The target was the phage tail tube protein GTA-gp10 from Roseicitreum antarcticum. The site was a largely helical surface with adjoining loops, mixing hydrophobic and acidic side chains, and the binder was a nanobody.

Target sequence: MGGPNRETVVVTLSDGSALHLRFDINAVCDFEEVMTAGGFDATRELHRMETSVRPTVSAVRAMVYASAREKRPDLTLRHVGDLLRTDGEALVKAAREAMQRAAPDPAPEGEAAEKQTPPNP

Starting nanobody: DVQLQASGGGSVQAGGSLRLSCVASQNILGTYIVGWYRQVPGSQRERVALIFLRYKFYAGSVEGRFTISRDNAKNSIYLQMNNLKPEDSAVYYCRASGSQAYWGQGTQVTVSS

Co-folded model of the target and the binder:
């Protein structure tokens, strides 16, 4: 990919280091796997991460873990849990921002694009 | 209990297009992670494209060529596959993930060079 990936959120941790978060196809699946293994409903928790309701600590940990794996596949859930103790507010904000950046552009008017056949370029 | 029925597979030459469909027995498009996986014999199933709420995700190998979409009224998702390559040949499965995973039966896609 050329240039900085605009879907990647960089968060500066309290120790001065940077963590890169990207919510992609692998991240959503890793999140699902972690949440399911913990006995949570992954779909409900993903929805809560997107909305304004307070997500569970387990969901935040899973989202940060999953989103960081592209550049930090060495991080464990325990490592991320420790980071939440020192940097939890910043990490929640960064995880939600990564989700927002993965979302498509704001919804177009209903089905207008599907109902019209634009000319081929 | 969610049932999924996938269809639309077939044989095409490289560069061709196919459109896969998956119809669910219940409304799952608002609350489930739904999408397409594929499997070549002897390999693990791999993720192709997923849709959840407003999010659409693609494997890097198909981005720009495949498009996932949905029709809430028909409780269906679709995979438009353009510019097909021989390495896209696989059995394609739709999957819905909620409290447990639900899989559709596979539909074969074969792309000849």

Residues are numbered sequentially along each chain, not by an antibody scheme, and all substitutions are in the binder. The structures and binding changes were computed from predicted interfaces, not measured.

## Design 1: L53A/F57Y/Y58T

In the binder's CDR2, Leu53 rested against the target's His47, Phe57 covered its Phe23, Asp24, Ile25 and Val28, and Tyr58 grazed its Ile25. The variant was predicted to be a much worse binder than the starting design and could not be placed reliably. A shortened side chain at 53 or a hydroxyl added beside a mostly nonpolar patch may have contributed.

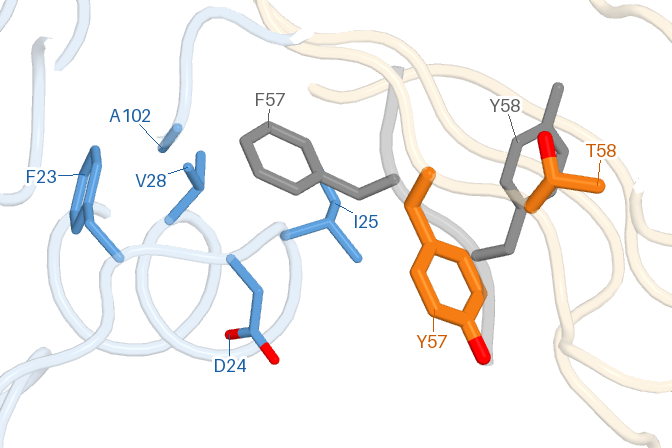
F57Y and Y58T near target Phe23, Asp24, Ile25 and Val28, with old side chains gray, new ones orange and target residues blue. In every panel, a dashed line is a polar contact in that particular model; the description keeps to bonds found in a majority of the models.

## Design 2: I33V/R54W/G98V

Binder Ile33 in CDR1 lay against the target's Glu32, Arg54 formed a salt bridge with its Glu50 and touched Pro104, and Gly98 in CDR3 brushed its Asp41 and Thr43. Relative to the starting design, the predicted outcome was a large loss. No dependable complex emerged. Tryptophan may have been too bulky a partner for the glutamate, although neither valine could be excluded.

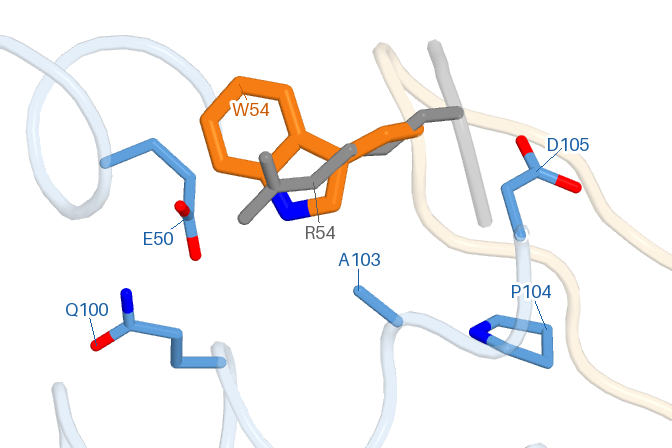
R54W near target Glu50, Ala103 and Pro104.

## Design 3: F52N/A59Y/R95T

Binder Phe52 in CDR2 contacted the target's Thr43, Leu46 and His47, Ala59 skimmed its Ile25, and Arg95 in CDR3 paired with its Glu32. The modelled grip was far looser than that of the starting design, with no reliable binding geometry. Removing both a hydrophobic side chain and a salt bridge partner was a plausible cause.

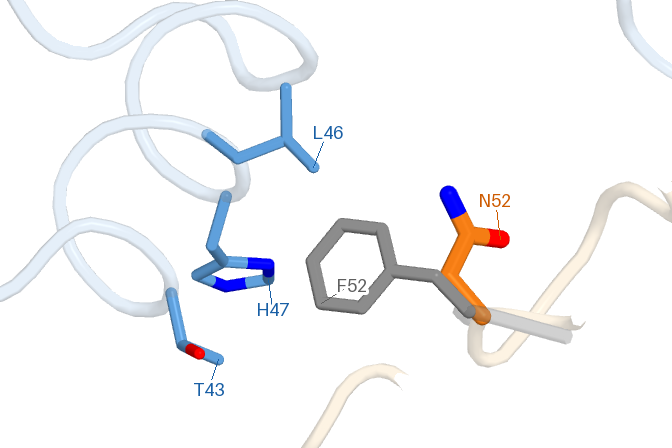
F52N laid onto the earlier pose, beside target Thr43, Leu46 and His47.

## Design 4: F57I/Y58W/R95E

Binder Phe57 and Tyr58 met the target around Ile25, and Arg95 balanced the charge of its Glu32. With these substitutions, the binder was predicted to hold the target much less firmly than the starting design did. Its placement was uncertain. Glutamate at 95 would face a like charge, and isoleucine at 57 would lack the ring's broad surface.

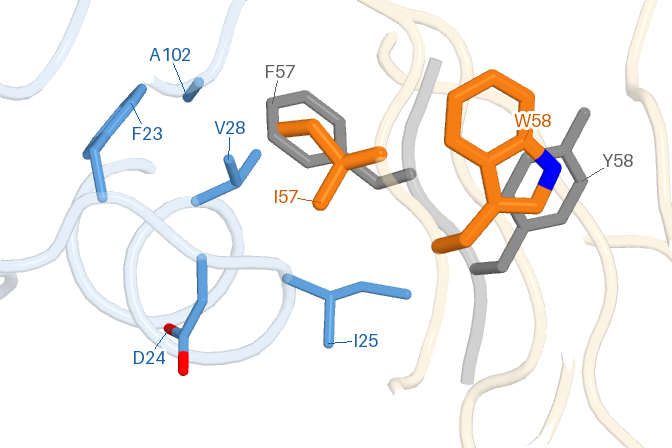
F57I and Y58W near target Phe23, Asp24, Ile25 and Val28.

## Design 5: L50I/S97N/G98D

Binder Leu50 in CDR2 touched the target's Ile25, Ser97 hydrogen-bonded to its Glu32 and made a backbone hydrogen bond with Thr43, and Gly98 lay near its Asp41. This was predicted to be a worse binder than the starting design.

The pose shifted. Binder Ile50 kept its contact, Asn97 bonded to target Glu32 but not Thr43, and Asp98 found no steady partner. The missing bond, or an acid introduced near target Asp41, may have been responsible.

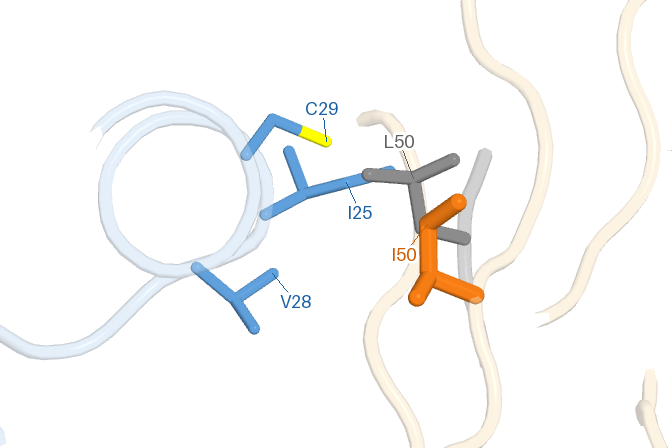
L50I beside target Ile25, Val28 and Cys29.

## Design 6: F52N/Y55M/A59Y

Binder Tyr55 in CDR2 sat among the target's Phe23, Glu50, Met99, Ala102 and Ala103, while Phe52 lay against its Leu46 and neighboring residues, and Ala59 was peripheral. The computed outcome was a large loss against the starting design. The complex could not be modelled with confidence, possibly because both aromatic contact surfaces were removed together.

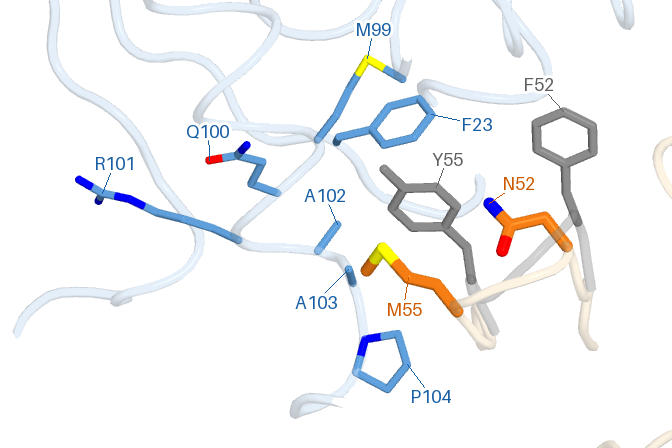
Y55M and F52N laid onto the earlier pose, with target Phe23, Met99, Ala102 and Ala103.

## Design 7: T31I/R54K/Y55F

Binder Thr31 in CDR1 made a backbone hydrogen bond with the target's Thr43, and Arg54 and Tyr55 both met its Glu50. The predicted grip was much looser than that of the starting design, and no trustworthy pose was found. Although lysine kept the charge and phenylalanine the ring, both altered the polar groups available to the glutamate. That change, or the isoleucine, could have been costly.

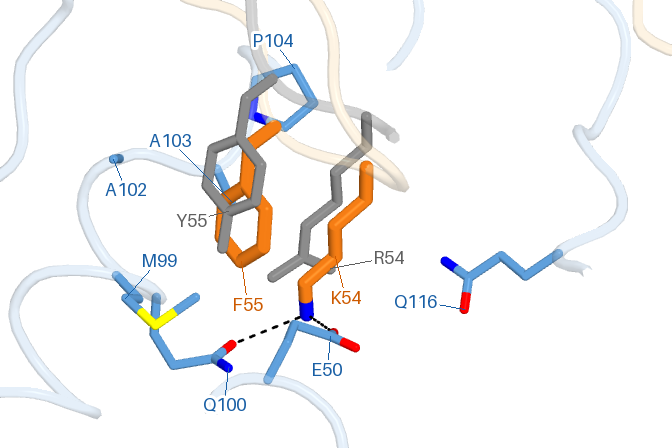
Y55F and R54K near target Glu50, Met99, Ala102 and Pro104.

## Design 8: I28V/L50I/R54Q

Binder Ile28 in CDR1 had no steady contact, Leu50 touched the target's Ile25, and Arg54 formed the salt bridge with its Glu50. The variant was predicted to hold the target more firmly than the starting design. It became the best design so far, and all three substitutions were carried forward.

Binder Gln54 hydrogen-bonded to target Glu50 and still touched Pro104, and binder Tyr55 gained its own hydrogen bond to Glu50. Binder Val28 remained out of contact, Ile50 stayed on target Ile25, and Phe52 lost target Thr43. The smaller, neutral glutamine may have let the tyrosine share the carboxylate, though its effect was not isolated.

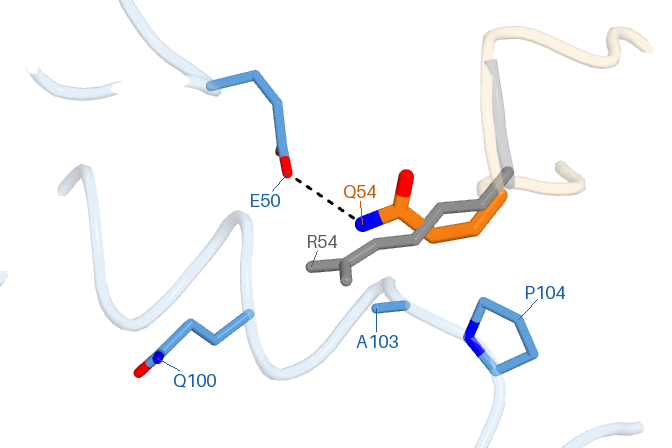
R54Q beside target Glu50 and Pro104.

## Design 9: K56R/G98N/S99L

In design 8, binder Lys56 grazed the target's Ala102, Gly98 made a backbone hydrogen bond with its Thr43, and Ser99 brushed its Asp41. The variant was predicted to be a better binder and became the best design so far, with all three substitutions retained.

In a shifted pose, binder Leu99 lightly touched the target's Thr36, Gly39, Phe40 and Asp41, Asn98 skimmed Asp41, and Arg56 had no steady partner. Binder Thr31 regained its backbone bond with target Thr43, Ile33 moved from target Thr43 and Leu46 to Glu32, and Phe52 exchanged target His47 for Val28. The gain may have reflected this reseating as much as any new side chain.

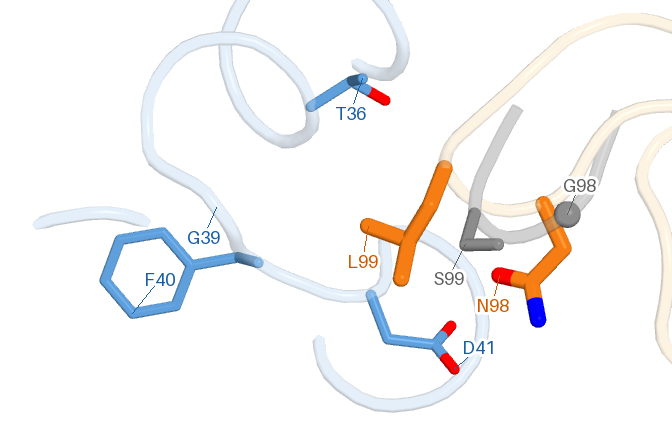
S99L and G98N near target Thr36, Gly39, Phe40 and Asp41, with the old binder laid onto the new pose.

## Design 10: F52H/F57R/N98T

Binder Phe52 now contacted the target's Val28, Phe31, Ala42, Thr43 and Leu46, Phe57 covered its Phe23 to Ile25 and Val28, and Asn98 grazed its Asp41. Against design 9, the predicted outcome was a large loss. No reliable pose was obtained, probably because polar or charged groups suited these largely hydrophobic surfaces poorly.

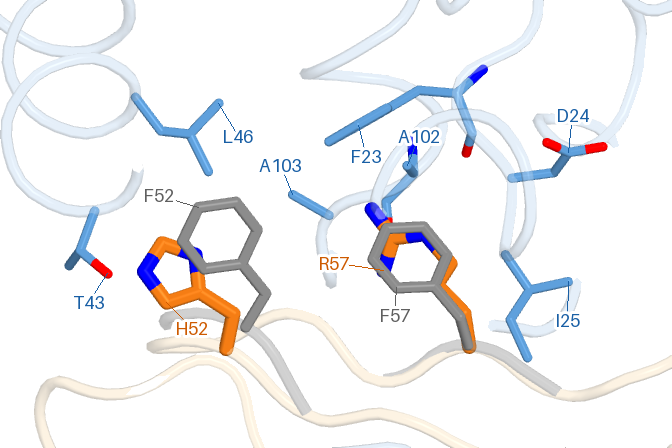
F57R and F52H laid onto the earlier pose, near target Phe23, Ile25, Thr43 and Leu46.

## Design 11: F52L/Y58H

Binder Phe52 filled the space between the target's Val28 and Leu46, and Tyr58 lay at the edge of its Ile25. The modelled grip was tighter than that of design 9, so both substitutions were kept in a new best design so far.

Binder Leu52 retained only target Val28 and Leu46, and His58 still just brushed Ile25. Contacts alone did not explain the gain, although a smaller nonpolar side chain at 52 may have fitted more comfortably.

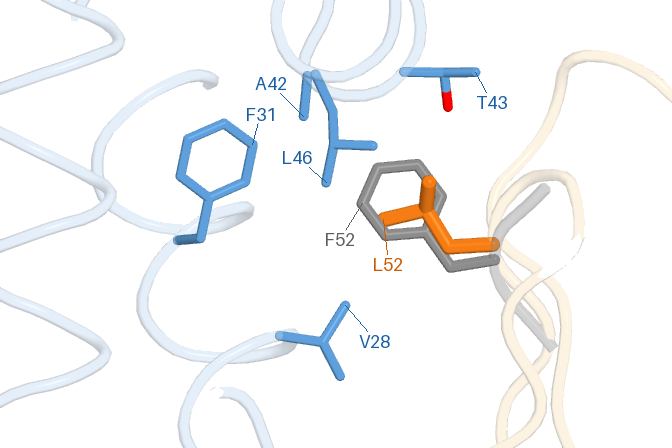
F52L among target Val28, Phe31, Ala42, Thr43 and Leu46.

## Design 12: Y55I/L99M

Binder Tyr55 hydrogen-bonded to the target's Glu50 and contacted its Phe23, Leu46, Met99, Ala102 and Ala103, while binder Leu99 rested on target Phe40. The variant was predicted to hold the target far less firmly than design 11.

The pose moved, and binder Ile55 reached only the alanines. Binder Gln54 lost target Glu50 and Pro104, and Ile50 lost target Val28. New contacts from binder Met99 to target Gly39 and Asp41, and from Phe57 to Ala102, apparently could not offset the vacated tyrosine pocket.

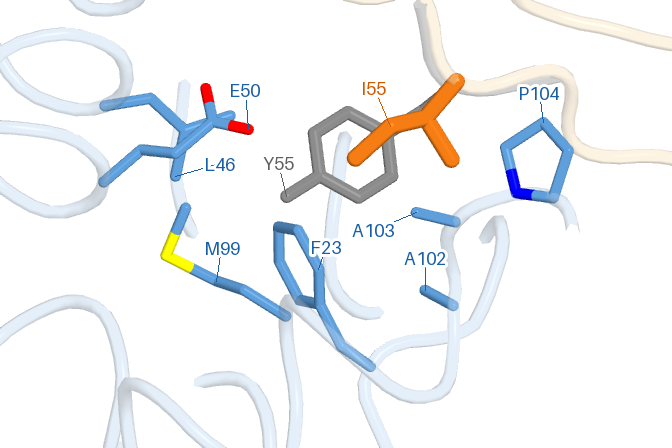
Y55I among target Phe23, Leu46, Glu50, Met99, Ala102 and Ala103.

## Design 13: L53Y/F57W/R95I

Binder Leu53 lay against the target's Thr43 and His47, Phe57 covered the patch around its Ile25, and Arg95 paired with its Glu32. This was predicted to be a much worse binder than design 11, and its position was unresolved. The larger rings may have crowded the interface, and isoleucine could not form the salt bridge.

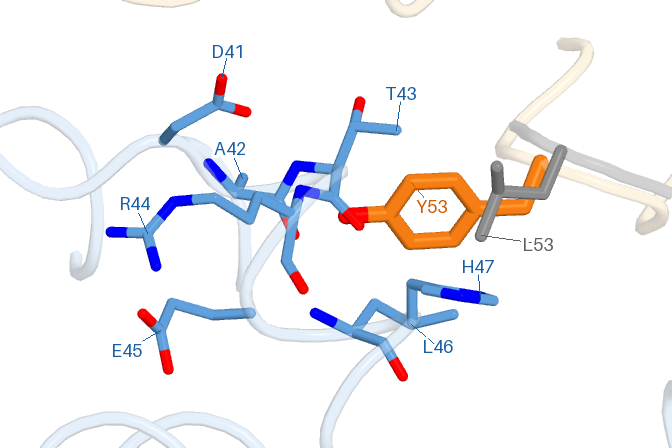
L53Y laid onto the earlier pose, near target Thr43, Leu46 and His47.

## Design 14: I50V/N98D/L99F

Binder Ile50 touched the target's Ile25 and Val28, Asn98 skimmed its Asp41, and Leu99 met its Phe40. Compared with design 11, the computed outcome was a large loss.

In a shifted pose, binder Val50 no longer reached target Val28, Asp98 merely grazed Thr36, and Phe99 contacted Phe40 and Asp41. Shortening the hydrophobic side chain may have mattered, as may repulsion from target Asp41, a possibility also raised by design 5.

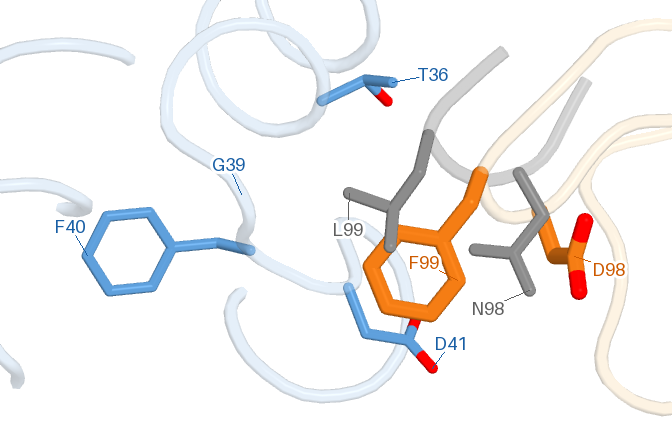
L99F and N98D near target Thr36, Gly39, Phe40 and Asp41.

## Design 15: I33Y/F57Y

Binder Ile33 rested against the target's Glu32, and Phe57 against its Phe23, Asp24, Ile25 and Val28. The predicted grip was far looser than that of design 11, with no dependable pose. As in design 1, a hydroxyl at 57 may have been poorly accommodated, but added bulk at 33 was equally plausible.

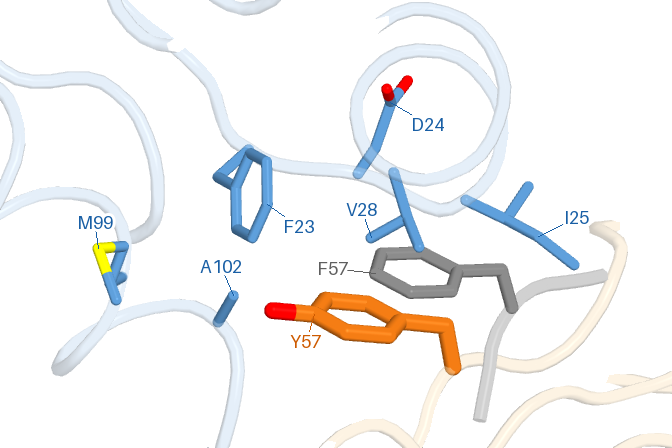
F57Y near target Phe23, Asp24, Ile25 and Val28.

## Design 16: L52Y/F57L

Binder Leu52 contacted the target's Val28 and Leu46, and Phe57 shared Val28 while extending across its Phe23 to Ile25. The variant was predicted to hold the target much less firmly than design 11.

The pose shifted. Binder Tyr52 hydrogen-bonded to the backbone of target Thr43 and touched Thr43 and Leu46, but left Val28. Binder Leu57 lost target Phe23 and Asp24, and Leu99 lost Phe40. The new bond apparently did not compensate for the reduced packing.

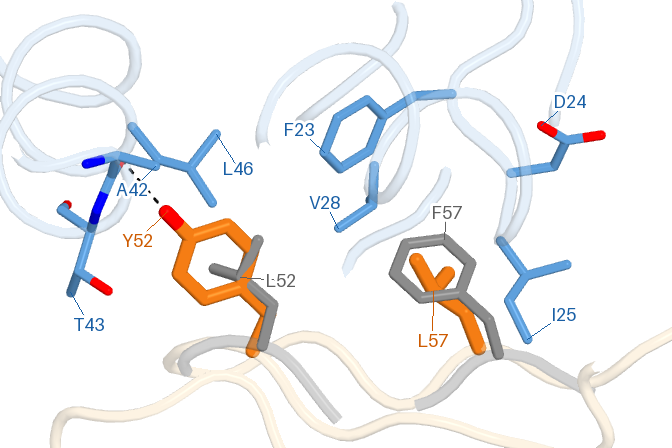
F57L and L52Y near target Phe23, Ile25, Val28, Thr43 and Leu46.

## Design 17: L52D/Y55N/L99K

Binder Leu52, Tyr55 and Leu99 all met hydrophobic target residues, including Val28, Phe23 and Phe40, respectively. The variant was predicted to be a far worse binder than design 11 and could not be positioned reliably. Burying charged or polar replacements at these sites would probably cost hydration with little return.

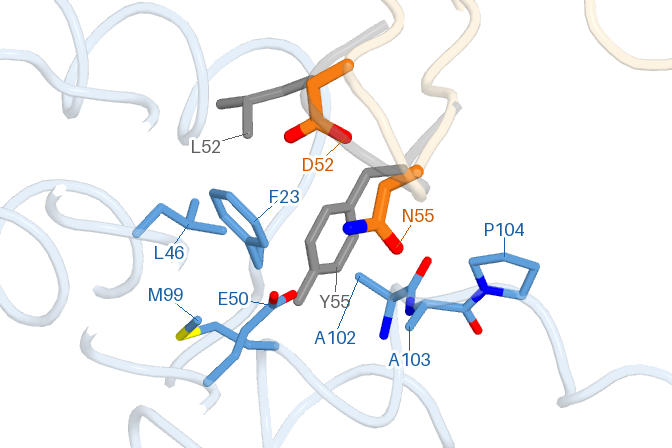
Y55N and L52D laid onto the earlier pose, near target Phe23, Leu46, Glu50 and Met99.

## Design 18: L53Q/S97T

Binder Leu53 contacted the target's Thr43 and His47, and Ser97 hydrogen-bonded to its Glu32. The predicted outcome relative to design 11 was a large loss.

Binder Thr97 kept that bond, but Gln53 lost target His47 and the pose moved. Binder Tyr55 gained a hydrogen bond to the backbone of target Met99, while Thr31 lost its bond with target Thr43 and Leu99 left Phe40. Either the polar amide or the extra methyl group may have displaced the loops.

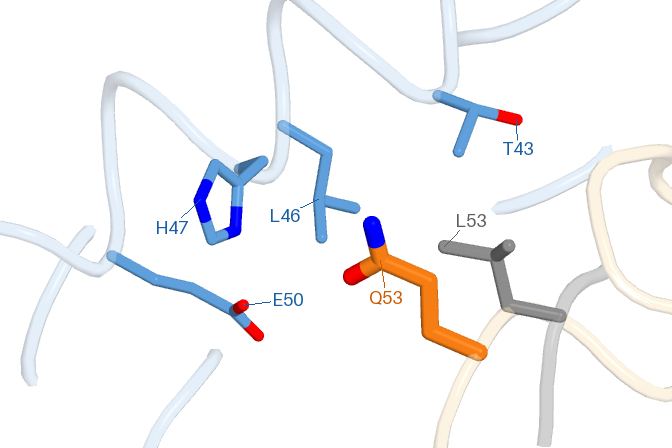
L53Q near target Thr43, Leu46, His47 and Glu50.

## Final design and preferences of the target

Design 11 was the best overall, carrying I28V/L50I/F52L/R54Q/K56R/Y58H/G98N/S99L. It was predicted to bind far better than the starting nanobody, with a confidently modelled interface.

Final nanobody: DVQLQASGGGSVQAGGSLRLSCVASQNVLGTYIVGWYRQVPGSQRERVAIILLQYRFHAGSVEGRFTISRDNAKNSIYLQMNNLKPEDSAVYYCRASNLQAYWGQGTQVTVSS

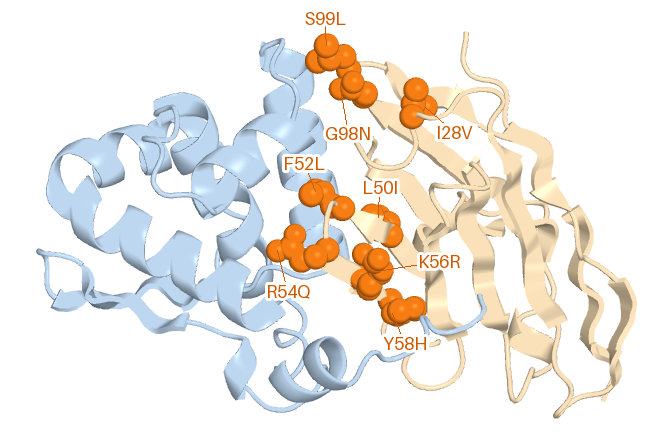
The final complex, with the target pale blue, the binder pale orange and side chains that differ from the start as orange spheres.

Because substitutions were always tested in groups, preferences at single positions remained inferences. The predictions favored a CDR2 core of binder Phe57 over the target's Phe23, Ile25 and Val28, and binder Tyr55 in the pocket around target Met99, with its hydroxyl reaching Glu50. Every design replacing either ring fared much worse. Around this core they favored medium-sized aliphatic residues: binder Ile50, Leu52 and Leu53 against target Ile25, Val28, Leu46 and His47, and binder Leu99 against target Phe40.

Among polar contacts, the predictions favored neutral binder Gln54 beside target Glu50, and binder Arg95 and Ser97 at target Glu32, supported by binder Ile33. The binder's Thr31 backbone bond to target Thr43 was also retained, as were the untested contacts of framework Arg47 with target Ile25, Asn26 and Cys29. The predictions argued against polar or charged residues at binder positions 52 and 53, aspartate at 98, loss of the positive charge at 95, and even conservative changes to Tyr55 or Phe57.